# Minibinder design against Sm D2

The target is small nuclear ribonucleoprotein Sm D2 from Didymellaceae.

Target sequence: MVDAKIQELLSKPRSELTEYEVSQVEEHELTTGPLSILQTAVRSRTQVLISCRNNRKILARVKAFDRHCNMVLENAKEMWTETPRLANGAQGRKVNKDRFISKLFLRGDSVILVLLS

Starting binder sequence: MKEYPKEVEEAILEHADEILDLAEFLGISVEELLSMPMVVPSKRGRKLYAVDGYKLSDEAMEEVKRRAKEREKQ

A model of the two together, with the target as the first chain:
């Protein structure tokens, strides 16, 4: 089933929509498609695993998000690996690093993918 | 299985190193990782894709495998 009113609104640039029309499109996006998956994670308070640029991984609860994958994260554990240099200049063994960030704003342009379980 | 939309495939290939790093972190193959339910932003960030049970084209998978071998040298 296709909602013709929403399809018409989706065909227009956001700058051409009234504030009410924008709210209707945003509600639609939250109830269908990829945003509904993120909305479910927000409502259930489940953790997600986010792959980010620079080989960073973030395990966190999503408190809020938008259609560009900008996110407000809570209780985030940022994880990555490093390869230290030894005194002789050779590469040492990979070391797993993490840090805890109680609240983090993550720009959507840094997100590569979001795993939902 | 369907192949990813080209925009998603391009995003996966652009970030293959990070995706391979994630697969290694999780202890699963890249094929298994890419078959999991996930949300993938397009390269330009203009559109999000919900993907479940998709696969890369044969050409794209070969490129990922080539990059995986390069990672092993490092």
């Amino acid at each position: 089933m296709v909602d013709a009113k929403i399809q018409e609104l989706l065909s227009k640039p956001r700058s051409e929509l009234t504030e009410y029309e924008v709210s209707q499109v945003e509600e639609h996006e939250l109830t269908t498609g990829p945003l509904s998956i993120l909305q479910t994670a927000v409502r259930s308070r489940t953790q997600v695993l986010i792959s980010c640029r620079n080989n960073r991984k973030i395990l966190a609860r999503v408190k809020a998000f938008d259609r560009h994958c900008n996110m407000v994260l809570e209780n985030a554990k940022e994880m990555w690996t490093e390869t230290p240099r030894l005194a002789n200049g050779a590469q040492g063994r990979k070391v797993n690093k993490d840090r805890f960030i109680s609240k983090l704003f993550l720009r959507g342009d840094s997100v590569i993918l979001v795993l939902l379980s | 299985m369907k192949e990813y939309p080209k925009e998603v495939e391009e995003a996966i290939l652009e970030h293959a190193d990070e995706i391979l790093d994630l697969a290694e972190f999780l202890g699963i193959s890249v094929e298994e990782l890419l078959s999991m339910p996930m949300v993938v932003p397009s390269k330009r960030g203009r559109k999000l894709y919900a993907v479940d049970g998709y696969k890369l084209s044969d050409e794209a998978m070969e490129e990922v495998k080539r990059r995986a071998k390069e990672r092993e040298k490092q």

None of these binders has been made or assayed, and all structures and effects on binding are predictions.

1. Tyr49→Lys changes a residue in the binder's second strand that only grazes target Pro34. Predicted affinity falls, and the starting design remains the parent sequence. The variant cannot be placed reliably on the target. So slight a contact does not explain the loss, though the ring may help support the binder's own fold.

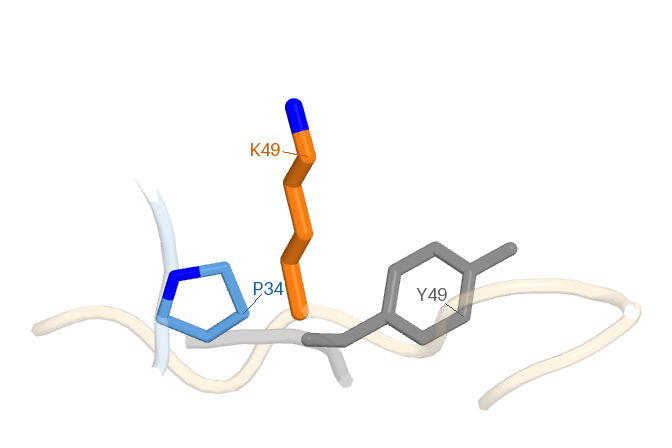
Tyr49→Lys near target Pro34, with the old side chain in gray, the new one in orange and target residues in blue. In every panel, a dashed line is a polar contact in that particular model; the discussion ignores those that don't recur across predictions.

2. Phe25→Asn + Pro37→Phe alters a ring in the binder's first helix that rests against target Lys57 and Met79, and a loop proline lying lightly against target Val114, Leu115 and Leu116. The variant ranks far lower and is dropped. No dependable complex emerges. Lost nonpolar surface at 25 and a looser, bulkier loop at 37 are both possible causes.

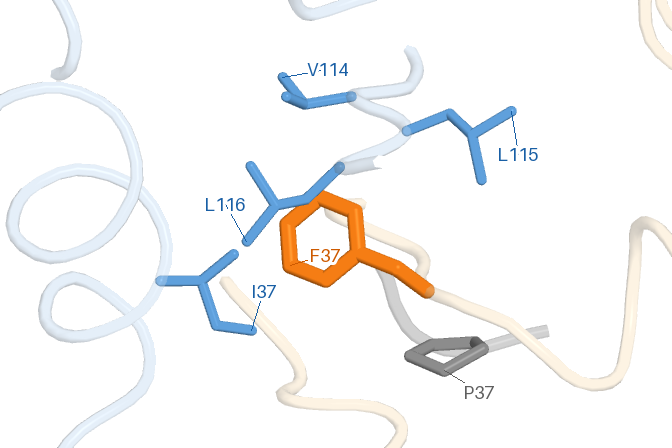
Pro37→Phe with target Ile37, Val114, Leu115 and Leu116.

3. Leu22→Gly removes a first-helix side chain that sits against target Leu49 and Lys57. The variant comes out behind in the prediction. Its position on the target is uncertain, but glycine probably leaves a hollow where leucine fitted, and it also tends to destabilize helices.

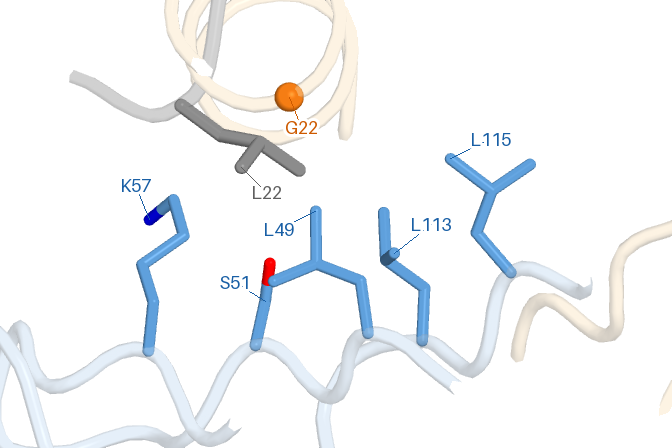
Leu22→Gly with target Leu49, Ser51, Lys57, Leu113 and Leu115.

4. Phe25→His exchanges the ring that lies against target Lys57 and Met79. Predicted affinity is lower, so phenylalanine stays. The model finds no trustworthy binding arrangement. A smaller, more polar ring is probably a poorer partner for methionine and the hydrocarbon part of lysine.

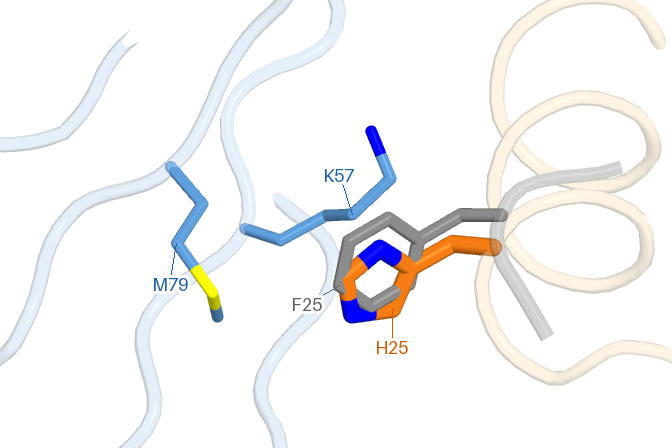
Phe25→His with target Lys57 and Met79.

5. Glu18→Leu + Leu33→Met changes a first-helix residue touching target Asn55 and Ile112, and a second-helix residue touching target Leu115. Predicted affinity is about the same, and neither substitution is kept. Leu18 meets target Ser51, Ile112 and Leu113, while Met33 still reaches Leu115. Binder Met36 and Pro37 gain contacts at the target's C-terminal end, but binder His15 and Ile19 lose Ile112, so gains and losses may cancel.

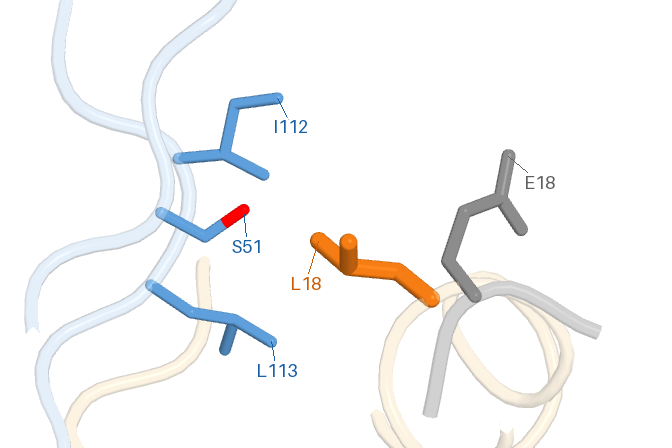
Glu18→Leu with target Ser51, Ile112 and Leu113, the old binder laid onto the new pose.

6. Pro41→Arg replaces a residue in the binder's first strand that touches target Val111. Predicted affinity rises, and this variant becomes the parent sequence. Arg41 lies against target Ile112, pairs with it backbone to backbone, and hydrogen-bonds to the backbone of target Gly108 and Val111. Nearby, binder Val40 gains target Leu113, Met36 gains Leu115, and Pro37 forms a backbone bond with Leu116. Proline has no amide hydrogen to donate, so replacing it probably extends the strand pairing. That seems to outweigh the like charge of nearby target Arg53.

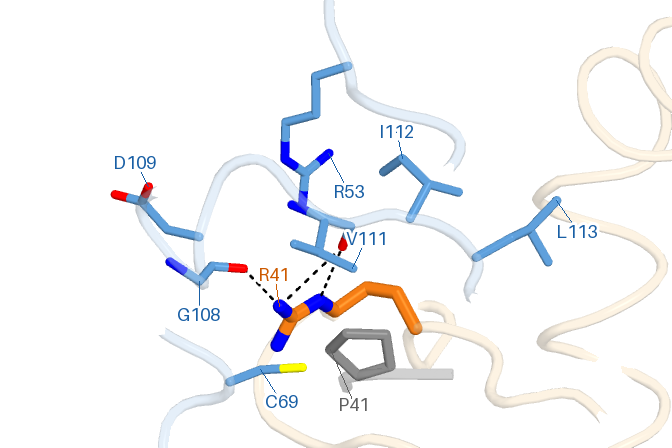
Pro41→Arg with target Arg53, Cys69, Gly108, Asp109, Val111, Ile112 and Leu113.

7. Leu22→Tyr puts a ring where leucine meets target Leu49 and Lys57. The modelled interface deteriorates, and leucine is retained. Tyr22 touches target Leu49 and Leu115, but binder Phe25 loses Lys57 and binder Leu26 loses Leu49. Taken with the glycine variant, this suggests a space sized for leucine, where a larger group displaces its neighbors.

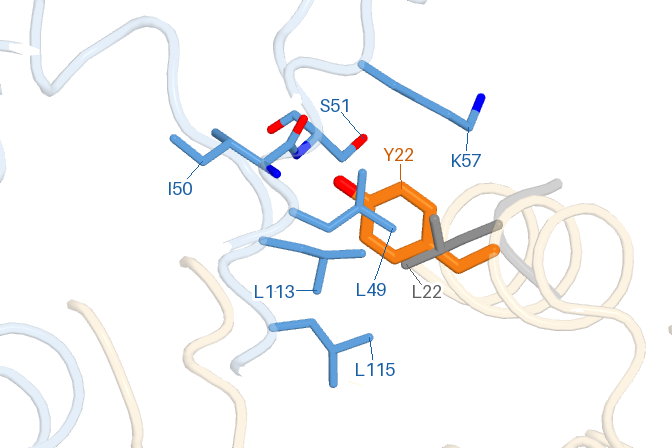
Leu22→Tyr with target Leu49, Ile50, Ser51, Lys57, Leu113 and Leu115.

8. Tyr49→Arg revisits the second-strand residue that brushes target Pro34. This variant ranks lower than the parent sequence. Arg49 contacts Pro34 and hydrogen-bonds to target Ser36, but the flanking binder residues Leu48 and Ala50 lose target Cys69 and Pro34, respectively. Binder Arg41 also loses its bond to target Val111. As with lysine, a flexible cation may hold this strand in place less well than tyrosine does.

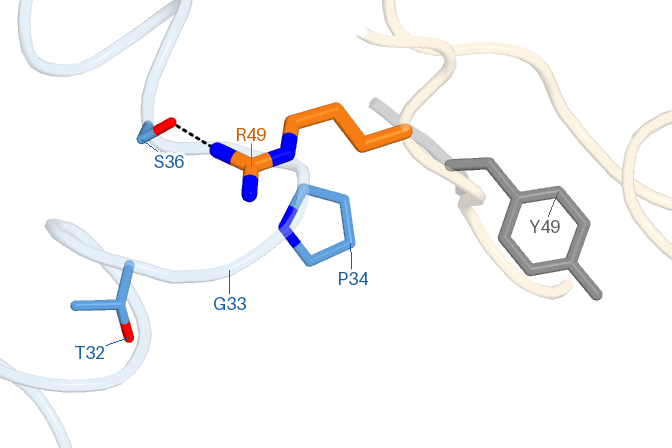
Tyr49→Arg with target Thr32, Gly33, Pro34 and Ser36.

9. Val30→Pro affects a residue in the binder's second helix that has no consistent contact with the target. Predicted affinity is higher, and Pro30 joins Arg41 in the parent sequence. The proline makes no lasting contact either, so the interface offers no explanation. Proline is often favorable at the start of a helix and may stiffen the binder here.

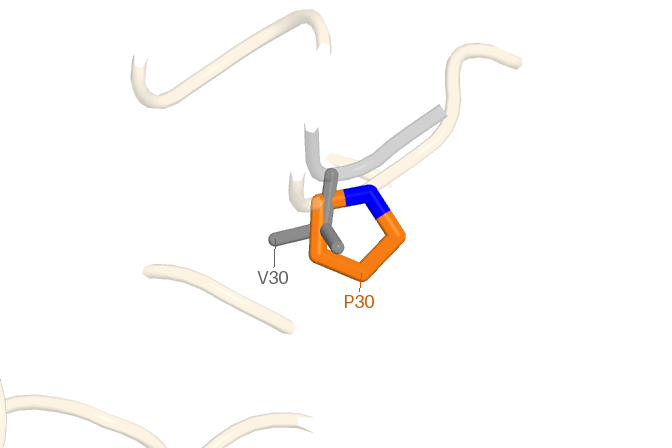
Val30→Pro, with no target residue close enough to be drawn.

10. Met36→Glu changes a binder loop residue that leans on target Leu115. Predicted affinity falls, and the substitution is discarded. Glu36 still touches Leu115, so the likely cost is chemical: a carboxylate beside leucine gives up some of its water without gaining a polar partner.

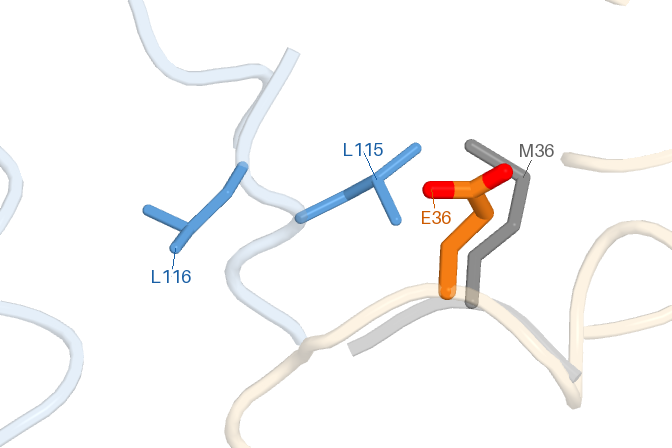
Met36→Glu with target Leu115 and Leu116.

11. Glu18→Ser + Phe25→Lys replaces the first-helix residues that contact target Ile112 (Glu18) and target Lys57 and Met79 (Phe25). The pair comes out far behind in the prediction. No reliable binding mode is found. Serine may be too short to cover Ile112, and lysine would bring a positive charge close to Lys57, but their effects cannot be separated.

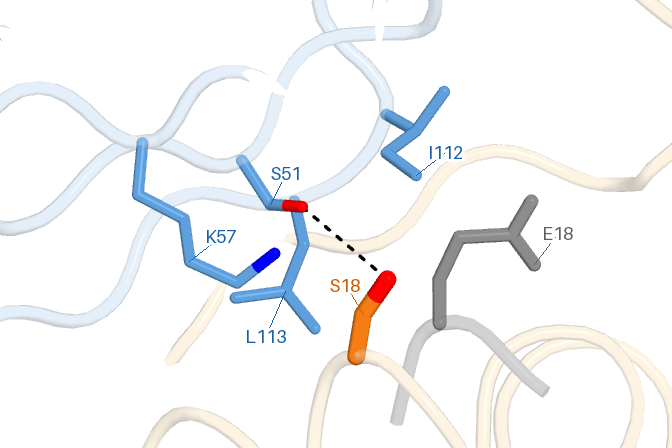
Glu18→Ser with target Ser51, Lys57, Ile112 and Leu113.

12. Asp21→Trp + Phe25→Val changes the binder's salt-bridge partner for target Lys57, along with the ring against target Lys57 and Met79. The variant ranks lower and is set aside. Trp21 lies along Lys57, while Val25 no longer engages the target. Binder Glu18 takes over the salt bridge and bonds to target Ser51 but leaves Ile112, and binder Leu22 and Leu26 lose Lys57 and Leu49, respectively. The new polar contacts apparently do not make up for the lost packing.

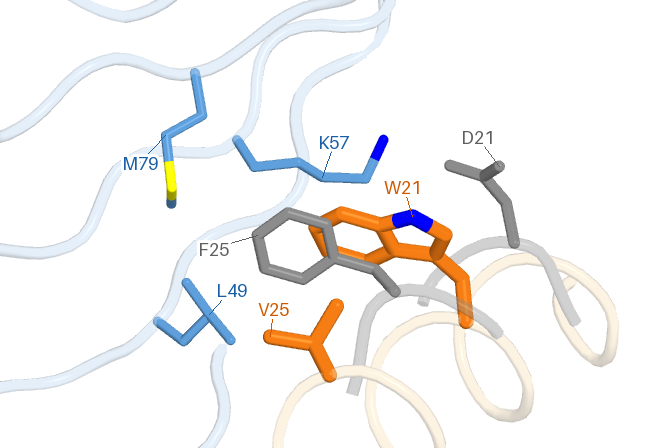
Asp21→Trp + Phe25→Val with target Leu49, Lys57 and Met79.

13. Asp21→Gln + Phe25→Tyr makes closer replacements for the same residues, the acid paired with target Lys57 and the ring touching Lys57 and Met79. Predicted affinity is lower, leaving the parent sequence unchanged. Gln21 hydrogen-bonds to Lys57, Tyr25 keeps the ring's contacts, and binder Glu18 gains a bond to target Ser51. Either the lost charge pairing or the added hydroxyl could be responsible.

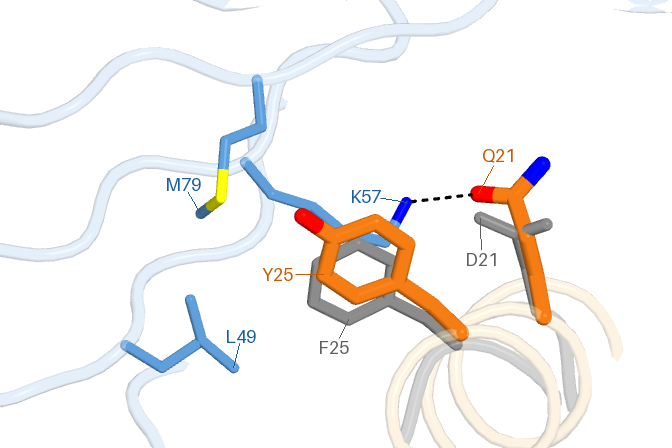
Asp21→Gln + Phe25→Tyr with target Leu49, Lys57 and Met79.

14. Leu48→Gln alters a second-strand residue that contacts target Pro34 and Cys69. The prediction is essentially unchanged, and leucine stays. Gln48 keeps Cys69 and trades Pro34 for target Leu35. Binder Leu22 and Met38 gain target Leu113, while binder Val39 loses Pro34 and Arg41 loses its packing against Ile112. The site appears to tolerate a polar group of similar size.

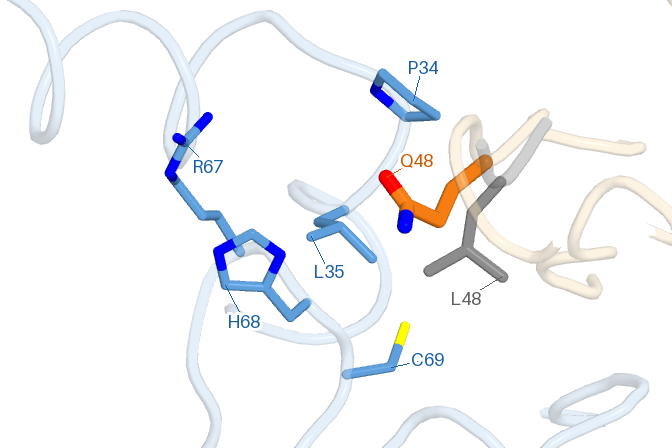
Leu48→Gln with target Pro34, Leu35, Arg67, His68 and Cys69.

15. Met38→Arg replaces a first-strand side chain resting on target Leu115. Predicted affinity falls sharply, and the variant is dropped. The model cannot settle on a bound arrangement. Arginine would probably bury a charge among the leucines of the target strand, right beside the backbone pairing between the two chains.

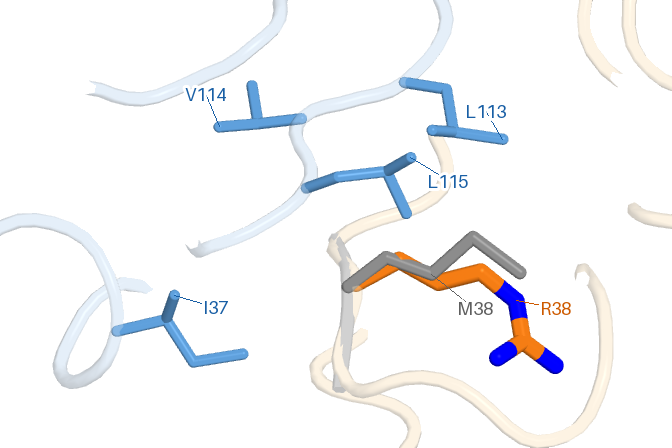
Met38→Arg with target Ile37, Leu113, Val114 and Leu115.

16. Gly45→His adds a side chain to the loop between the binder's strands, where glycine makes only glancing contact with target Arg53. The modelled interface deteriorates, so glycine is kept. His45 finds no regular partner, and binder Arg41 loses its packing against target Ile112 while gaining a bond to the backbone of target His68. The turn may need a backbone shape that glycine adopts more easily.

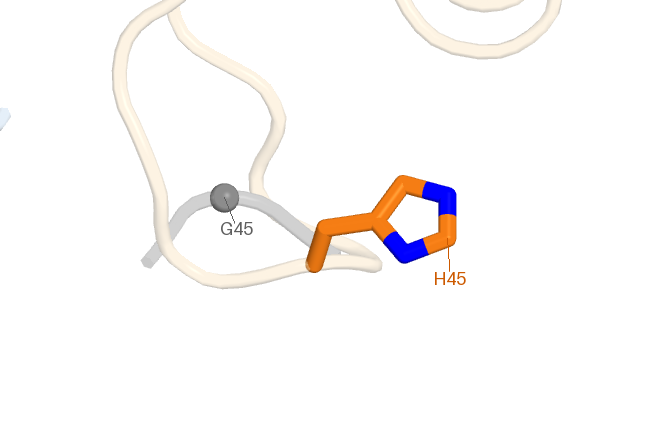
Gly45→His, the old binder laid onto the new pose, with no target residue close enough to be drawn.

17. Glu18→Trp enlarges the first-helix residue that touches target Ile112. The variant ranks much lower and is not carried forward. Trp18 keeps Ile112 and also reaches target Arg53, so the contacts alone do not account for the drop. Since the variant containing Leu18 held level, bulk is a likelier problem than the loss of charge.

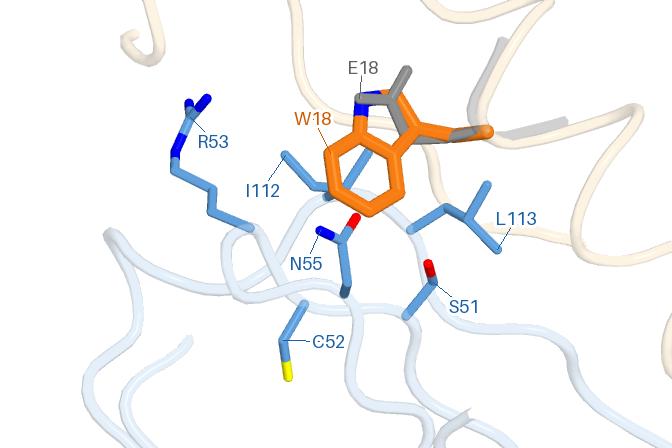
Glu18→Trp with target Ser51, Cys52, Arg53, Asn55, Ile112 and Leu113.

18. Val40→Ile + Arg41→Glu changes adjacent residues of the first strand. Val40 touches target Leu113, and Arg41 sits near target Arg53, pairs with Ile112 and bonds to the backbone of Gly108 and Val111. The variant comes out ahead in the prediction and becomes the parent sequence. Ile40 keeps Leu113. Glu41 gives up the bonds to Gly108 and Val111, but retains the pairing and packing with Ile112 and forms a salt bridge with Arg53. Binder Glu18 also gains a hydrogen bond to target Ser51. Turning repulsion into attraction is a plausible reason, although the larger side chain at 40 may contribute too.

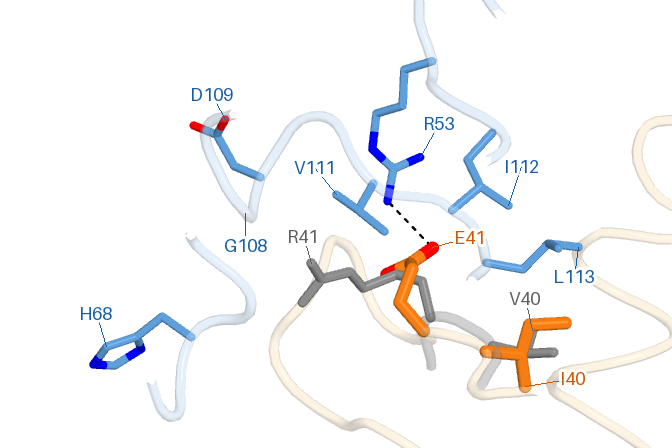
Val40→Ile + Arg41→Glu with target Arg53, His68, Gly108, Asp109, Val111, Ile112 and Leu113.

19. Pro37→Trp replaces the binder loop proline that nestles against target Leu116 and forms a backbone hydrogen bond with it. Predicted affinity is far lower, and proline stays. No credible complex is obtained. Proline probably shapes the entry into the first strand in a way that a large aromatic residue cannot, which would also fit the variant containing Phe37.

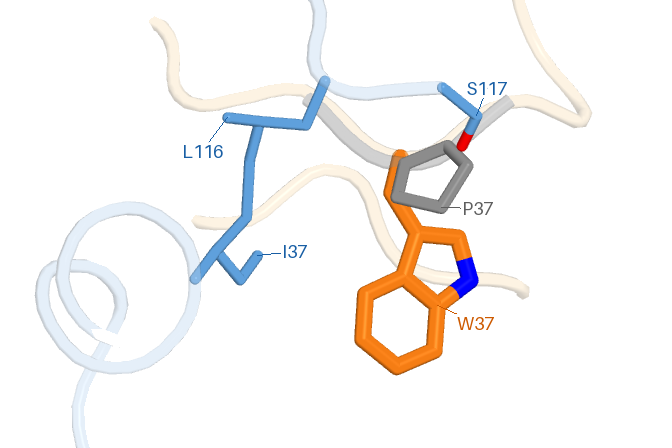
Pro37→Trp with target Ile37, Leu116 and Ser117.

The best design overall is variant 18, which differs from the start by Val30→Pro + Val40→Ile + Pro41→Glu. It ranks far higher than the starting binder, and its interface is predicted with confidence.

Final binder sequence: MKEYPKEVEEAILEHADEILDLAEFLGISPEELLSMPMVIESKRGRKLYAVDGYKLSDEAMEEVKRRAKEREKQ

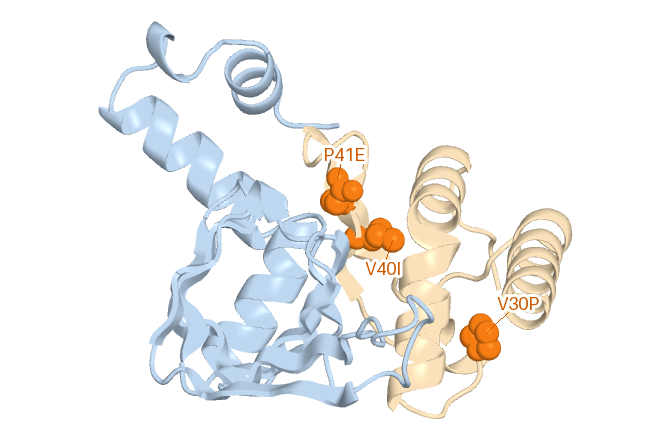
The whole final complex, with the target in pale blue, the binder in pale orange and the side chains that differ from the start as orange spheres.

The predictions favor a binder that pairs a strand with the target's C-terminal strand, through backbone bonds from binder positions 37, 39 and 41 to target Leu116, Val114 and Ile112. Position 41 does better with a free backbone amide than with proline, and the best design places an acid there, facing target Arg53. Nonpolar side chains surround this pairing: binder Leu33, Met36 and Met38 on target Leu115, Ile40 on target Leu113, and Val39 against target Pro34, Ile37 and Leu38. Binder Leu48 and Ala50 also cover Pro34, though glutamine is tolerated at 48.

Along the binder's first helix, the models favor leucine at 22, which joins Leu26 against target Leu49, and phenylalanine at 25 against target Lys57 and Met79. The best design also keeps Asp21 paired with Lys57 and a medium-sized residue, Glu18, beside target Ser51 and Ile112. Pro30, Pro37, Gly45 and Tyr49 are preferred as well, probably because they shape the binder.

The predictions argue against charges at binder positions 36 and 38, large rings at 18, 22 and 37, glycine at 22, smaller or more polar residues at 25, and cations at 49. A new contact appears to be worth little if it disturbs the packing around it.